# Side chains at a nanobody interface with phage protein GP26

A phenylalanine on a helix of GP26, a bacteriophage protein from Hyphomicrobiales, lies amid the site examined here, with both nonpolar and charged side chains for neighbours. The binder is a nanobody.

Target sequence: MTAGYKEFVDQNVRLIILKALAMETNASLNDSLLERELELFGYKRTREYLRNQMRWLESEAGAVRINAAGTALIATLTRTGRDHVERRIVLEGIQRPGDVE

Starting nanobody: QVQLQESGGGLVQPGGSLRLSCAASGFTVSKAWMYWVRQAPEKGLEWVSTIMGLGGTTYYKDSVKGRFTVSRDNAKNTLYLQMNSLKPEDAAQYYCAAFALVGGELGDYRGQGTQVTVSS

Predicted structure:
Amino acid sequence: MTAGYKEFVDQNVRLIILKALAMETNASLNDSLLERELELFGYKRTREYLRNQMRWLESEAGAVRINAAGTALIATLTRTGRDHVERRIVLEGIQRPGDVE
Amino acid sequence: QVQLQESGGGLVQPGGSLRLSCAASGFTVSKAWMYWVRQAPEKGLEWVSTIMGLGGTTYYKDSVKGRFTVSRDNAKNTLYLQMNSLKPEDAAQYYCAAFALVGGELGDYRGQGTQVTVSS
Repeated sequence: MTAGYKEFVDQNVRLIILKALAMETNASLNDSLLERELELFGYKRTREYLRNQMRWLESEAGAVRINAAGTALIATLTRTGRDHVERRIVLEGIQRPGDVE
Repeated sequence: QVQLQESGGGLVQPGGSLRLSCAASGFTVSKAWMYWVRQAPEKGLEWVSTIMGLGGTTYYKDSVKGRFTVSRDNAKNTLYLQMNSLKPEDAAQYYCAAFALVGGELGDYRGQGTQVTVSS
């Protein structure tokens, strides 16, 4: 996997995570559910890969907040992350959202 | 080529029911997030309902919860919206939409829509 392809995949994965959270009423999903959504899109990666993307979104982008619940990690969408999903700002390293409009 | 073809719209009395269909091609509905959005005259697009591919989890706008049911038939590659207890405020052009990975690219797709009219 070339460095460019890895970066492209990471940016898509990050968008998928944020959009999935934005659909939830409480804006939160655990890592297991997020991993399954990545598999839906054909991104079959390890749980640890997903957790690293969640950590990146928290530390580098401020787009999620992570809390532990037992053995699960729960991501919650921040205002900054929602602003990216709703196209009010551009967060570097995250694919830009499309719109049905 | 991705195509989304809505059908099933029409004229209905308040309290009536309609079932909208959306035939999809160019991708698999079970491997996508599928949406219904609607647009009333002089208004913007309004999200109505989503069905996520994995596990088939459904989400609804509060004003339609309990009245509308989104579903899919994976064998027919078709999305449905069952609309019960229709109200005048539900009258709109209804669009089927998808968020899907096609040819390695994430994309948003929308059909041409089907009209729902609720007589007063």

Structures and outcomes alike are computed, so every statement about binding is a prediction from a modelled interface, with nothing measured. Residues are numbered sequentially along each chain, without an antibody numbering scheme.

That phenylalanine is target F41. At the start it meets binder W33 from CDR1 and F99, L101 and L106 from CDR3. The binder's CDR2 lies against target M23, E24 and E37, while binder D108 and R110 reach a loop near the end of the target chain. Each mutant is made from, and compared with, the best design so far, called the reference.

1. What happens when the binder takes T to S at position 28, M to S at position 52 and E to R at position 105? The modelled interface improves, and this mutant becomes the reference. In CDR2, M52 rests against target M23 and E37, whereas the short S52 has no lasting contact, and neither does S28 or R105. Binder W33 gains packing on target E37, and binder T50 loses target M23. Serine may leave the tryptophan more room, but no single mutation can be credited.

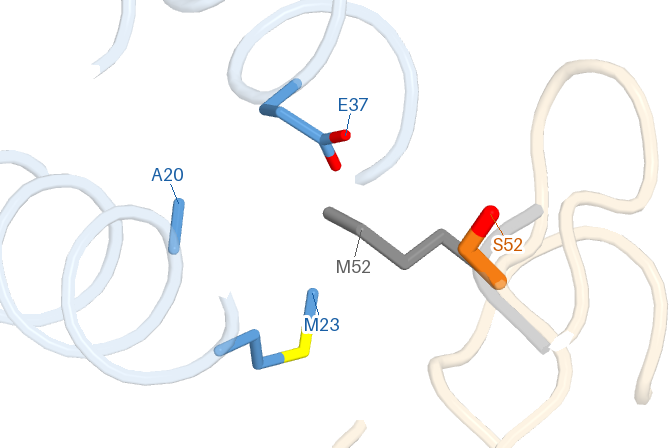
M to S at position 52, with the old side chain gray, the new one orange, and target A20, M23 and E37 blue. In every panel, a dashed line is a polar contact in that particular model; only those that persist from model to model count as bonds in the text.

2. How does L to F at position 106, in CDR3, compare? It scores far below the reference. The leucine fits against target N12, I16 and F41, but with phenylalanine the binder cannot be placed reliably. Both side chains are nonpolar, so the likely difficulty is shape: a broad, rigid ring may not fit where a branched chain does.

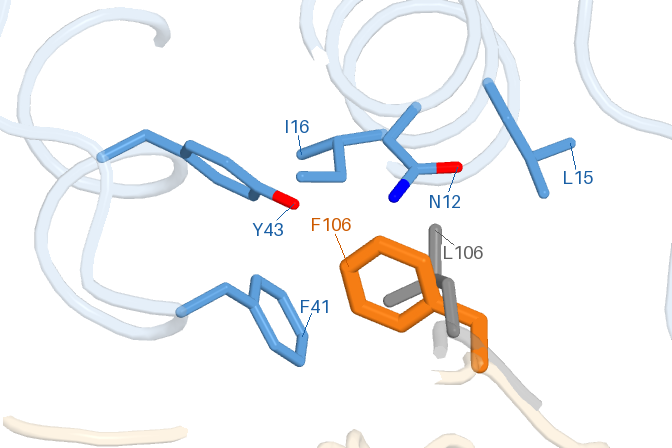
L to F at position 106, beside target N12, L15, I16, F41 and Y43.

3. What does V do in place of an aromatic CDR1 residue, as in W to V at position 33? Predicted affinity decreases sharply. The tryptophan spreads across target I16, K19, A20, M23, E37 and F41 and hydrogen bonds to E37. The mutant has no dependable pose, probably because valine covers much less surface and its side chain offers no hydrogen bond.

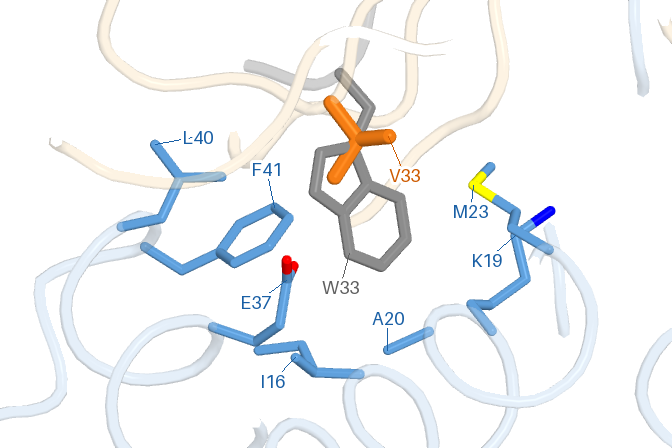
W to V at position 33, among target residues including K19, M23, E37 and F41.

4. And if W to V at position 33 comes with K to Y at position 31? The pair is predicted to bind worse than the reference. Of the tryptophan's target partners, V33 keeps only M23 and F41. Binder Y31, like the lysine before it, just grazes target L40. The loss is smaller than with valine alone, suggesting that tyrosine helps, though its contacts do not show how.

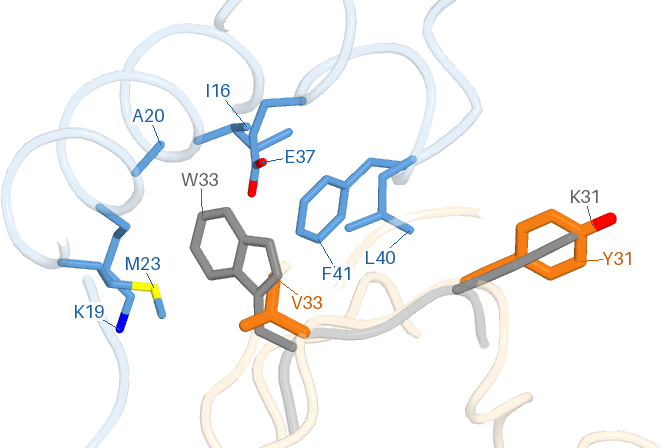
W to V at position 33 and K to Y at position 31, with target residues including M23, L40 and F41.

5. What follows from D to S at position 108, in CDR3? A large predicted loss follows. The aspartate hydrogen bonds to the backbone of target G98, and the serine mutant has no trustworthy placement. Shorter and uncharged, serine plausibly cannot keep the same hold on this target loop.

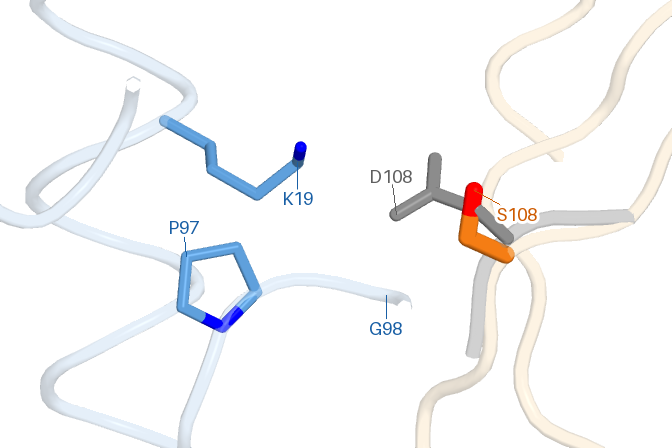
D to S at position 108, laid onto the earlier pose beside target K19, P97 and G98.

6. Does the picture change when A to S at position 100 accompanies D to S at position 108? No, this mutant also scores far below the reference. Binder A100, in CDR3, only brushes target F41, and the mutant's pose is too uncertain to read. Replacing the aspartate that bonds to target G98 is costly by itself, so little can be concluded about position 100.

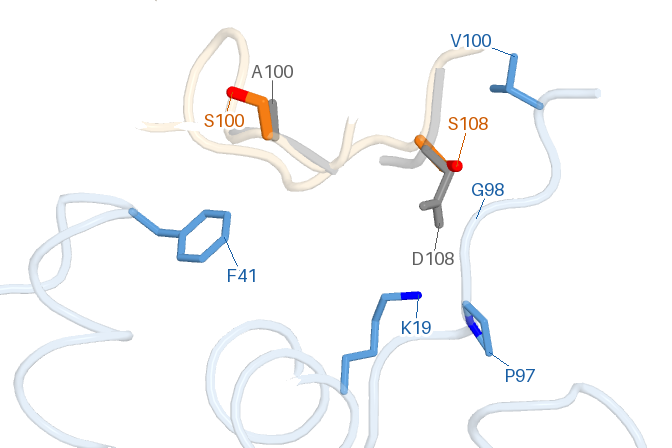
D to S at position 108 and A to S at position 100, overlaid on the earlier pose near target K19, F41 and G98.

7. How does the binder fare with L to K at position 101? The modelled interface deteriorates severely. This CDR3 leucine lies against the rings of target F41 and Y43, and with lysine no convincing arrangement emerges. A likely reason is the cost of drawing a charged group out of water into a largely nonpolar contact.

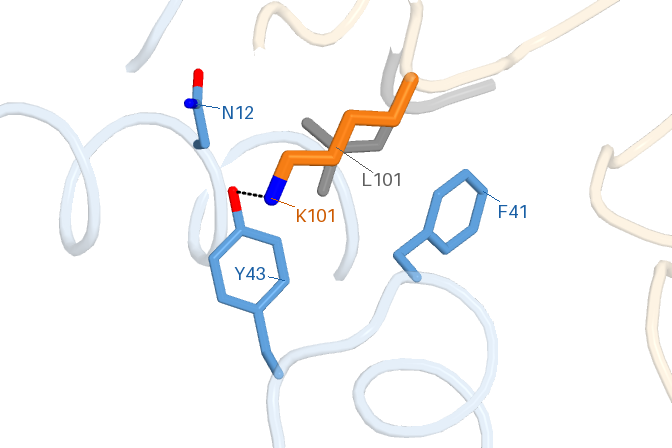
L to K at position 101, next to target N12, F41 and Y43.

8. What comes of S to M at position 30 together with G to S at position 107? Predicted affinity increases, and both mutations pass into the reference. In CDR1, M30 skims target L40 just as the serine does, and position 107 in CDR3 has no stable target contact before or after. The contacts do not explain the gain or show which mutation matters.

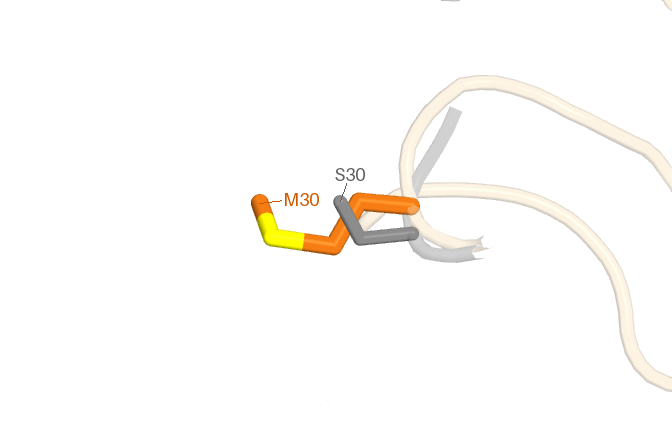
S to M at position 30, with no target residue near enough to draw.

9. Where does L to Y at position 106 rank? It falls far below the reference. The leucine now nestles among target N12, L15, I16 and F41, while the tyrosine mutant finds no settled pose. Together with the phenylalanine result, this suggests a space that suits leucine and is too tight for a ring, with or without a hydroxyl.

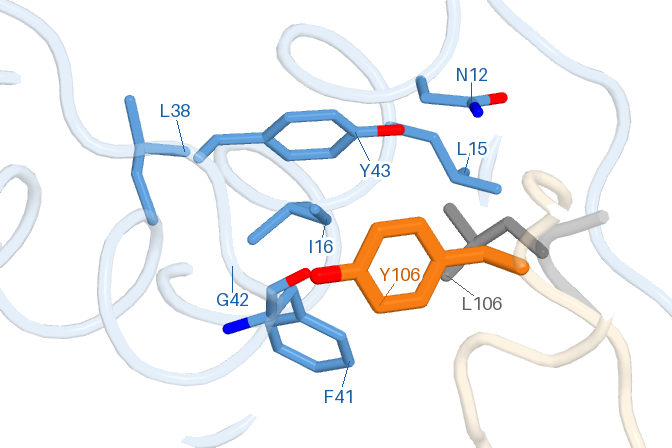
L to Y at position 106, placed on the earlier pose among target residues including N12, L15, I16 and F41.

10. What is the effect of W to F at position 33 combined with L to G at position 101? The mutant is predicted to bind much worse, and its position on the target is uncertain. Phenylalanine cannot make the tryptophan's hydrogen bond to target E37. Glycine removes the side chain that meets target F41 and Y43, and may also loosen CDR3. This mutant alone cannot divide the loss between them.

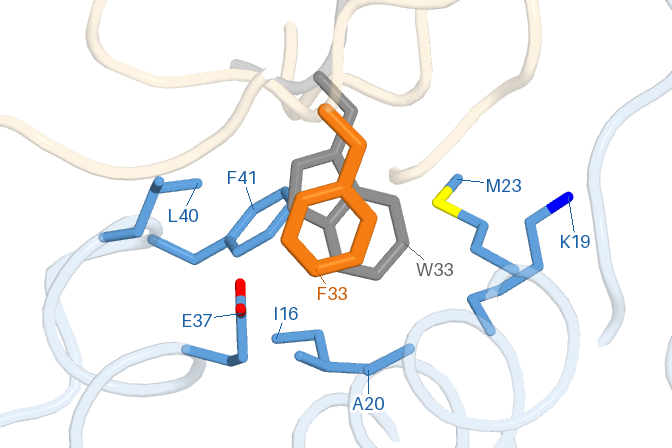
W to F at position 33, facing target residues including I16, M23, E37 and F41.

11. How about Y to S at position 59 alongside L to Y at position 106? Predicted affinity drops steeply, leaving no reliable model of the complex. In CDR2, Y59 lies on target M23 and E24 and hydrogen bonds to E24, contacts that serine is probably too short to keep. Yet tyrosine at position 106 already causes a large loss alone, so the serine's own cost is unknown.

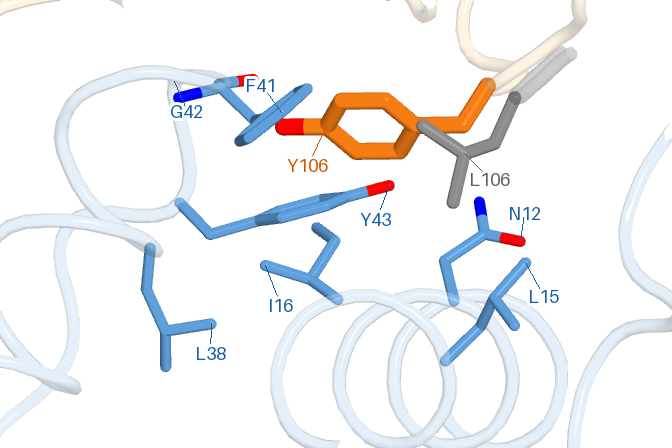
L to Y at position 106, superimposed on the earlier pose near target N12, L15, I16 and F41.

12. What results from W to L at position 33 and F to E at position 99? The result is a large predicted loss, with no credible pose. Binder F99, in CDR3, contacts target L15, I16, K19 and F41, adjoining the surface under binder W33. Glutamate might seem a partner for target K19, but it would put a charge among nonpolar groups, while leucine shrinks the cover next door. Either or both could be responsible.

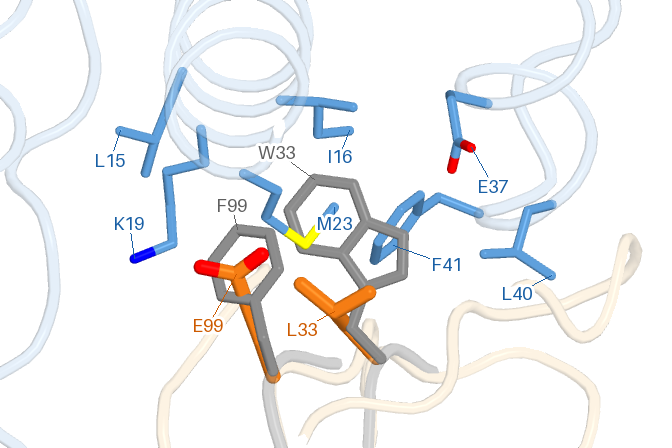
W to L at position 33 and F to E at position 99, set on the earlier pose near target L15, I16, K19 and F41.

13. Does K to I at position 31 make a difference? Yes, the mutant scores below the reference. The CDR1 lysine makes glancing contact with target L40 and F41, and isoleucine with L40 alone. Elsewhere, binder L106 loses its packing on target L15. Isoleucine branches close to the backbone and might shift how the binder sits, but these faint contacts are thin evidence.

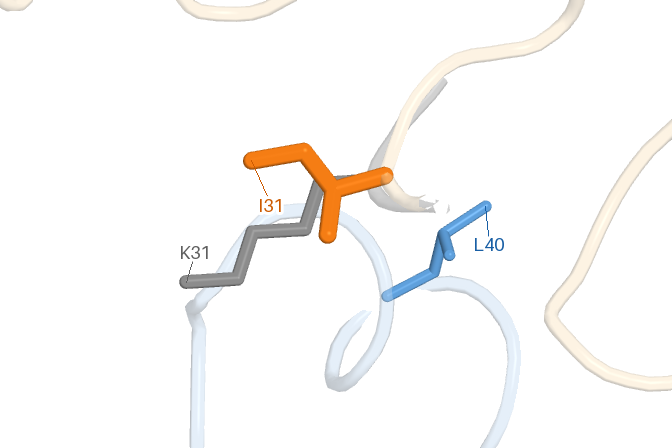
K to I at position 31, near target L40.

14. What if W to F at position 33 is paired with G to D at position 104? This mutant is predicted to bind better and becomes the reference. F33 gives up target I16 and the hydrogen bond to E37, still packs against K19, A20, M23, E37 and F41, and adds L40. In CDR3, D104 rests on target F8, which glycine hardly reaches, and binder S52 now meets target M23. The credit cannot be split, but phenylalanine is evidently acceptable here, which points to the glycine at position 101 as the likelier problem in mutant 10.

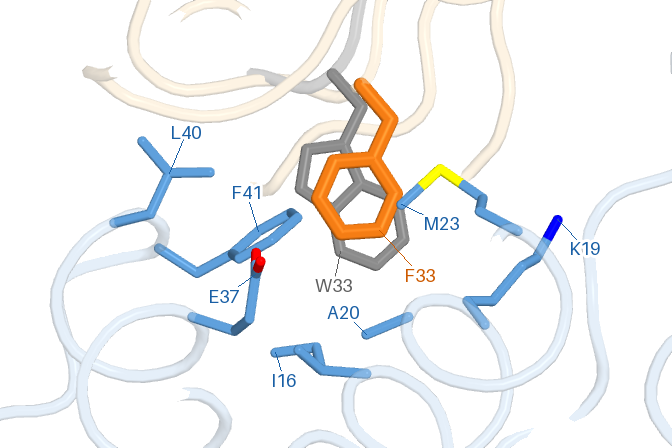
W to F at position 33, with target residues including K19, A20, M23, E37, L40 and F41.

15. How do Y to K at position 59 and D to V at position 104 work out? The modelled interface deteriorates. K59 still touches target E24 but loses the hydrogen bond and the contact with target M23, which binder S52 also loses. V104 only skirts target F8 and N12. Neither a positive charge beside glutamate nor a nonpolar group beside phenylalanine seems to make up for the lost packing, though their separate effects are unknown.

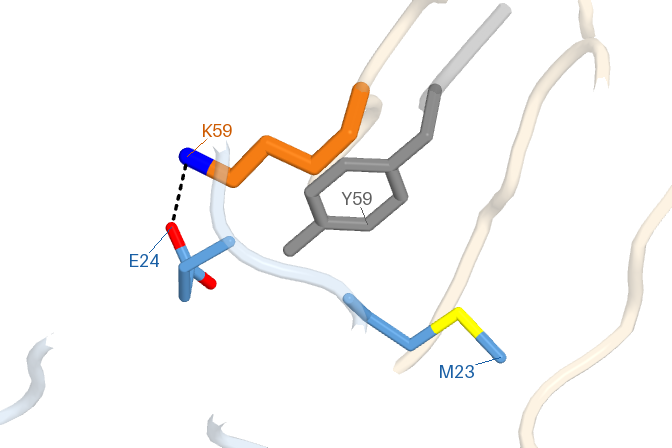
Y to K at position 59, beside target M23 and E24.

16. What do Y to H at position 59 and L to Y at position 101 bring? They bring a large predicted loss, and the binder's placement becomes unreliable. Histidine may not span target M23 and E24 as tyrosine does, and a ring at position 101 may crowd target F41 and Y43, where leucine fits. Neither explanation is tested separately.

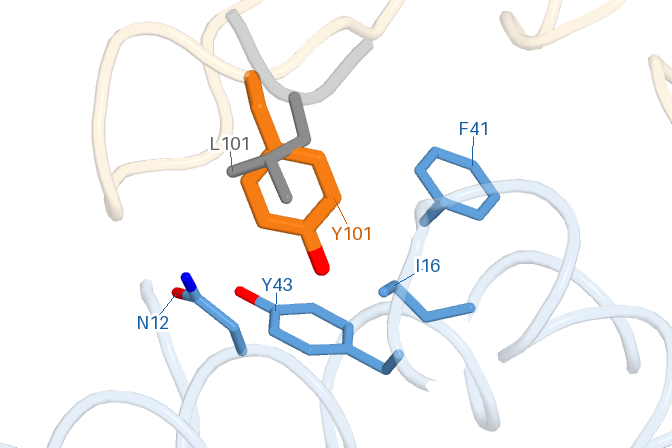
L to Y at position 101, laid over the earlier pose with target N12, I16, F41 and Y43.

17. How does K to F at position 31 compare? It scores above the reference and takes its place. Like lysine, phenylalanine only lightly touches target L40 and F41, so the contacts leave the gain unexplained. Since tyrosine softens the loss in mutant 4 and isoleucine causes one in mutant 13, this edge position seems to prefer a flat ring to nonpolar character alone.

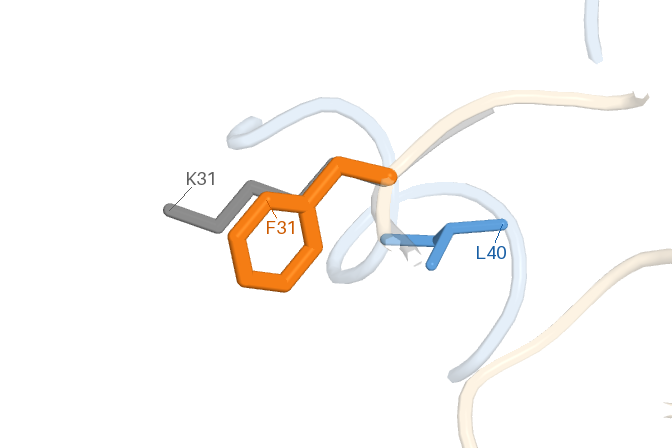
K to F at position 31, near target L40.

18. What happens with M to L at position 30 and D to I at position 108? Predicted affinity decreases greatly, and no pose can be trusted. Binder M30 scarcely meets target L40, whereas D108 now forms a salt bridge with target K19, hydrogen bonds to the G98 backbone and packs against G98 and V100. Isoleucine's side chain can make neither polar interaction. Given mutant 5, losing the aspartate is the more probable cause.

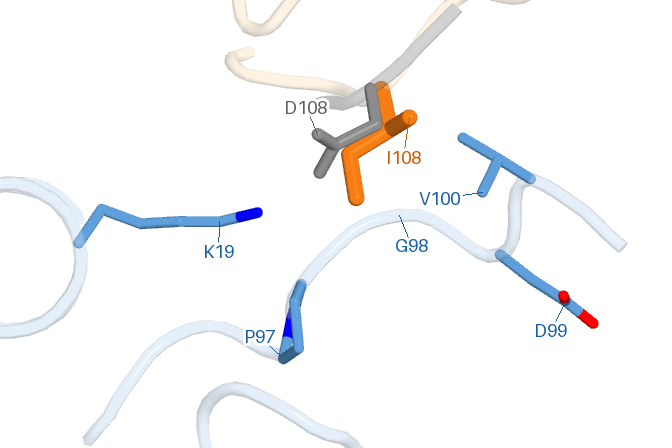
D to I at position 108, overlaid on the earlier pose beside target K19, P97, G98, D99 and V100.

The best design overall is mutant 17, which scores far above the start and has a confidently modelled interface. It carries forward S28, M30, F31, F33, S52, D104, R105 and S107.

Final nanobody: QVQLQESGGGLVQPGGSLRLSCAASGFSVMFAFMYWVRQAPEKGLEWVSTISGLGGTTYYKDSVKGRFTVSRDNAKNTLYLQMNSLKPEDAAQYYCAAFALVGDRLSDYRGQGTQVTVSS

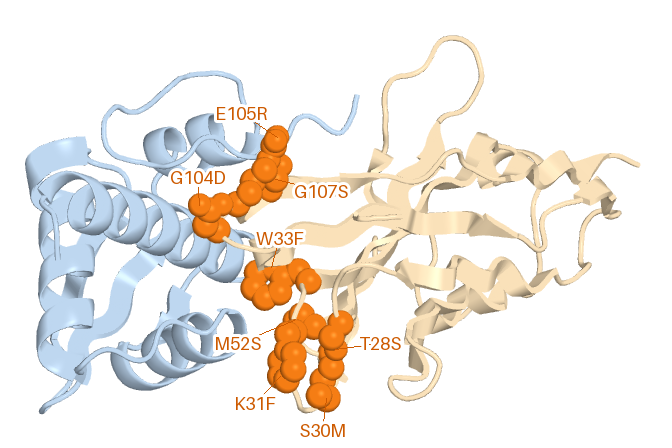
The whole final complex, with the target pale blue, the binder pale orange and the side chains that differ from the start as orange spheres.

Against this target, the predictions favor a closely fitted nonpolar cluster around F41. On the binder, that means an aromatic ring at position 33, either F or W, reaching target K19, M23 and E37, with F99 beside it on target L15 and I16. Leucines at binder positions 101 and 106 complete the cluster, the first also meeting target Y43 and the second target N12, L15 and I16.

Around this core, they favor binder D108, which links target K19 to the G98 backbone, and, on less direct evidence, binder Y59 on target M23 and E24. A ring is preferred at binder position 31. In the final model, binder D104 also meets target F8, binder S52 and L54 meet target M23 and L40 respectively, and the binder's framework residues L45 and R110 hold the target loop around V100.

The predictions argue against valine at binder position 33, isoleucine at 31, lysine at 101, aromatic rings at 106 and giving up the aspartate at 108. Glutamate at 99, glycine or tyrosine at 101 and replacements for Y59 also look unfavorable, though each appears only alongside another mutation.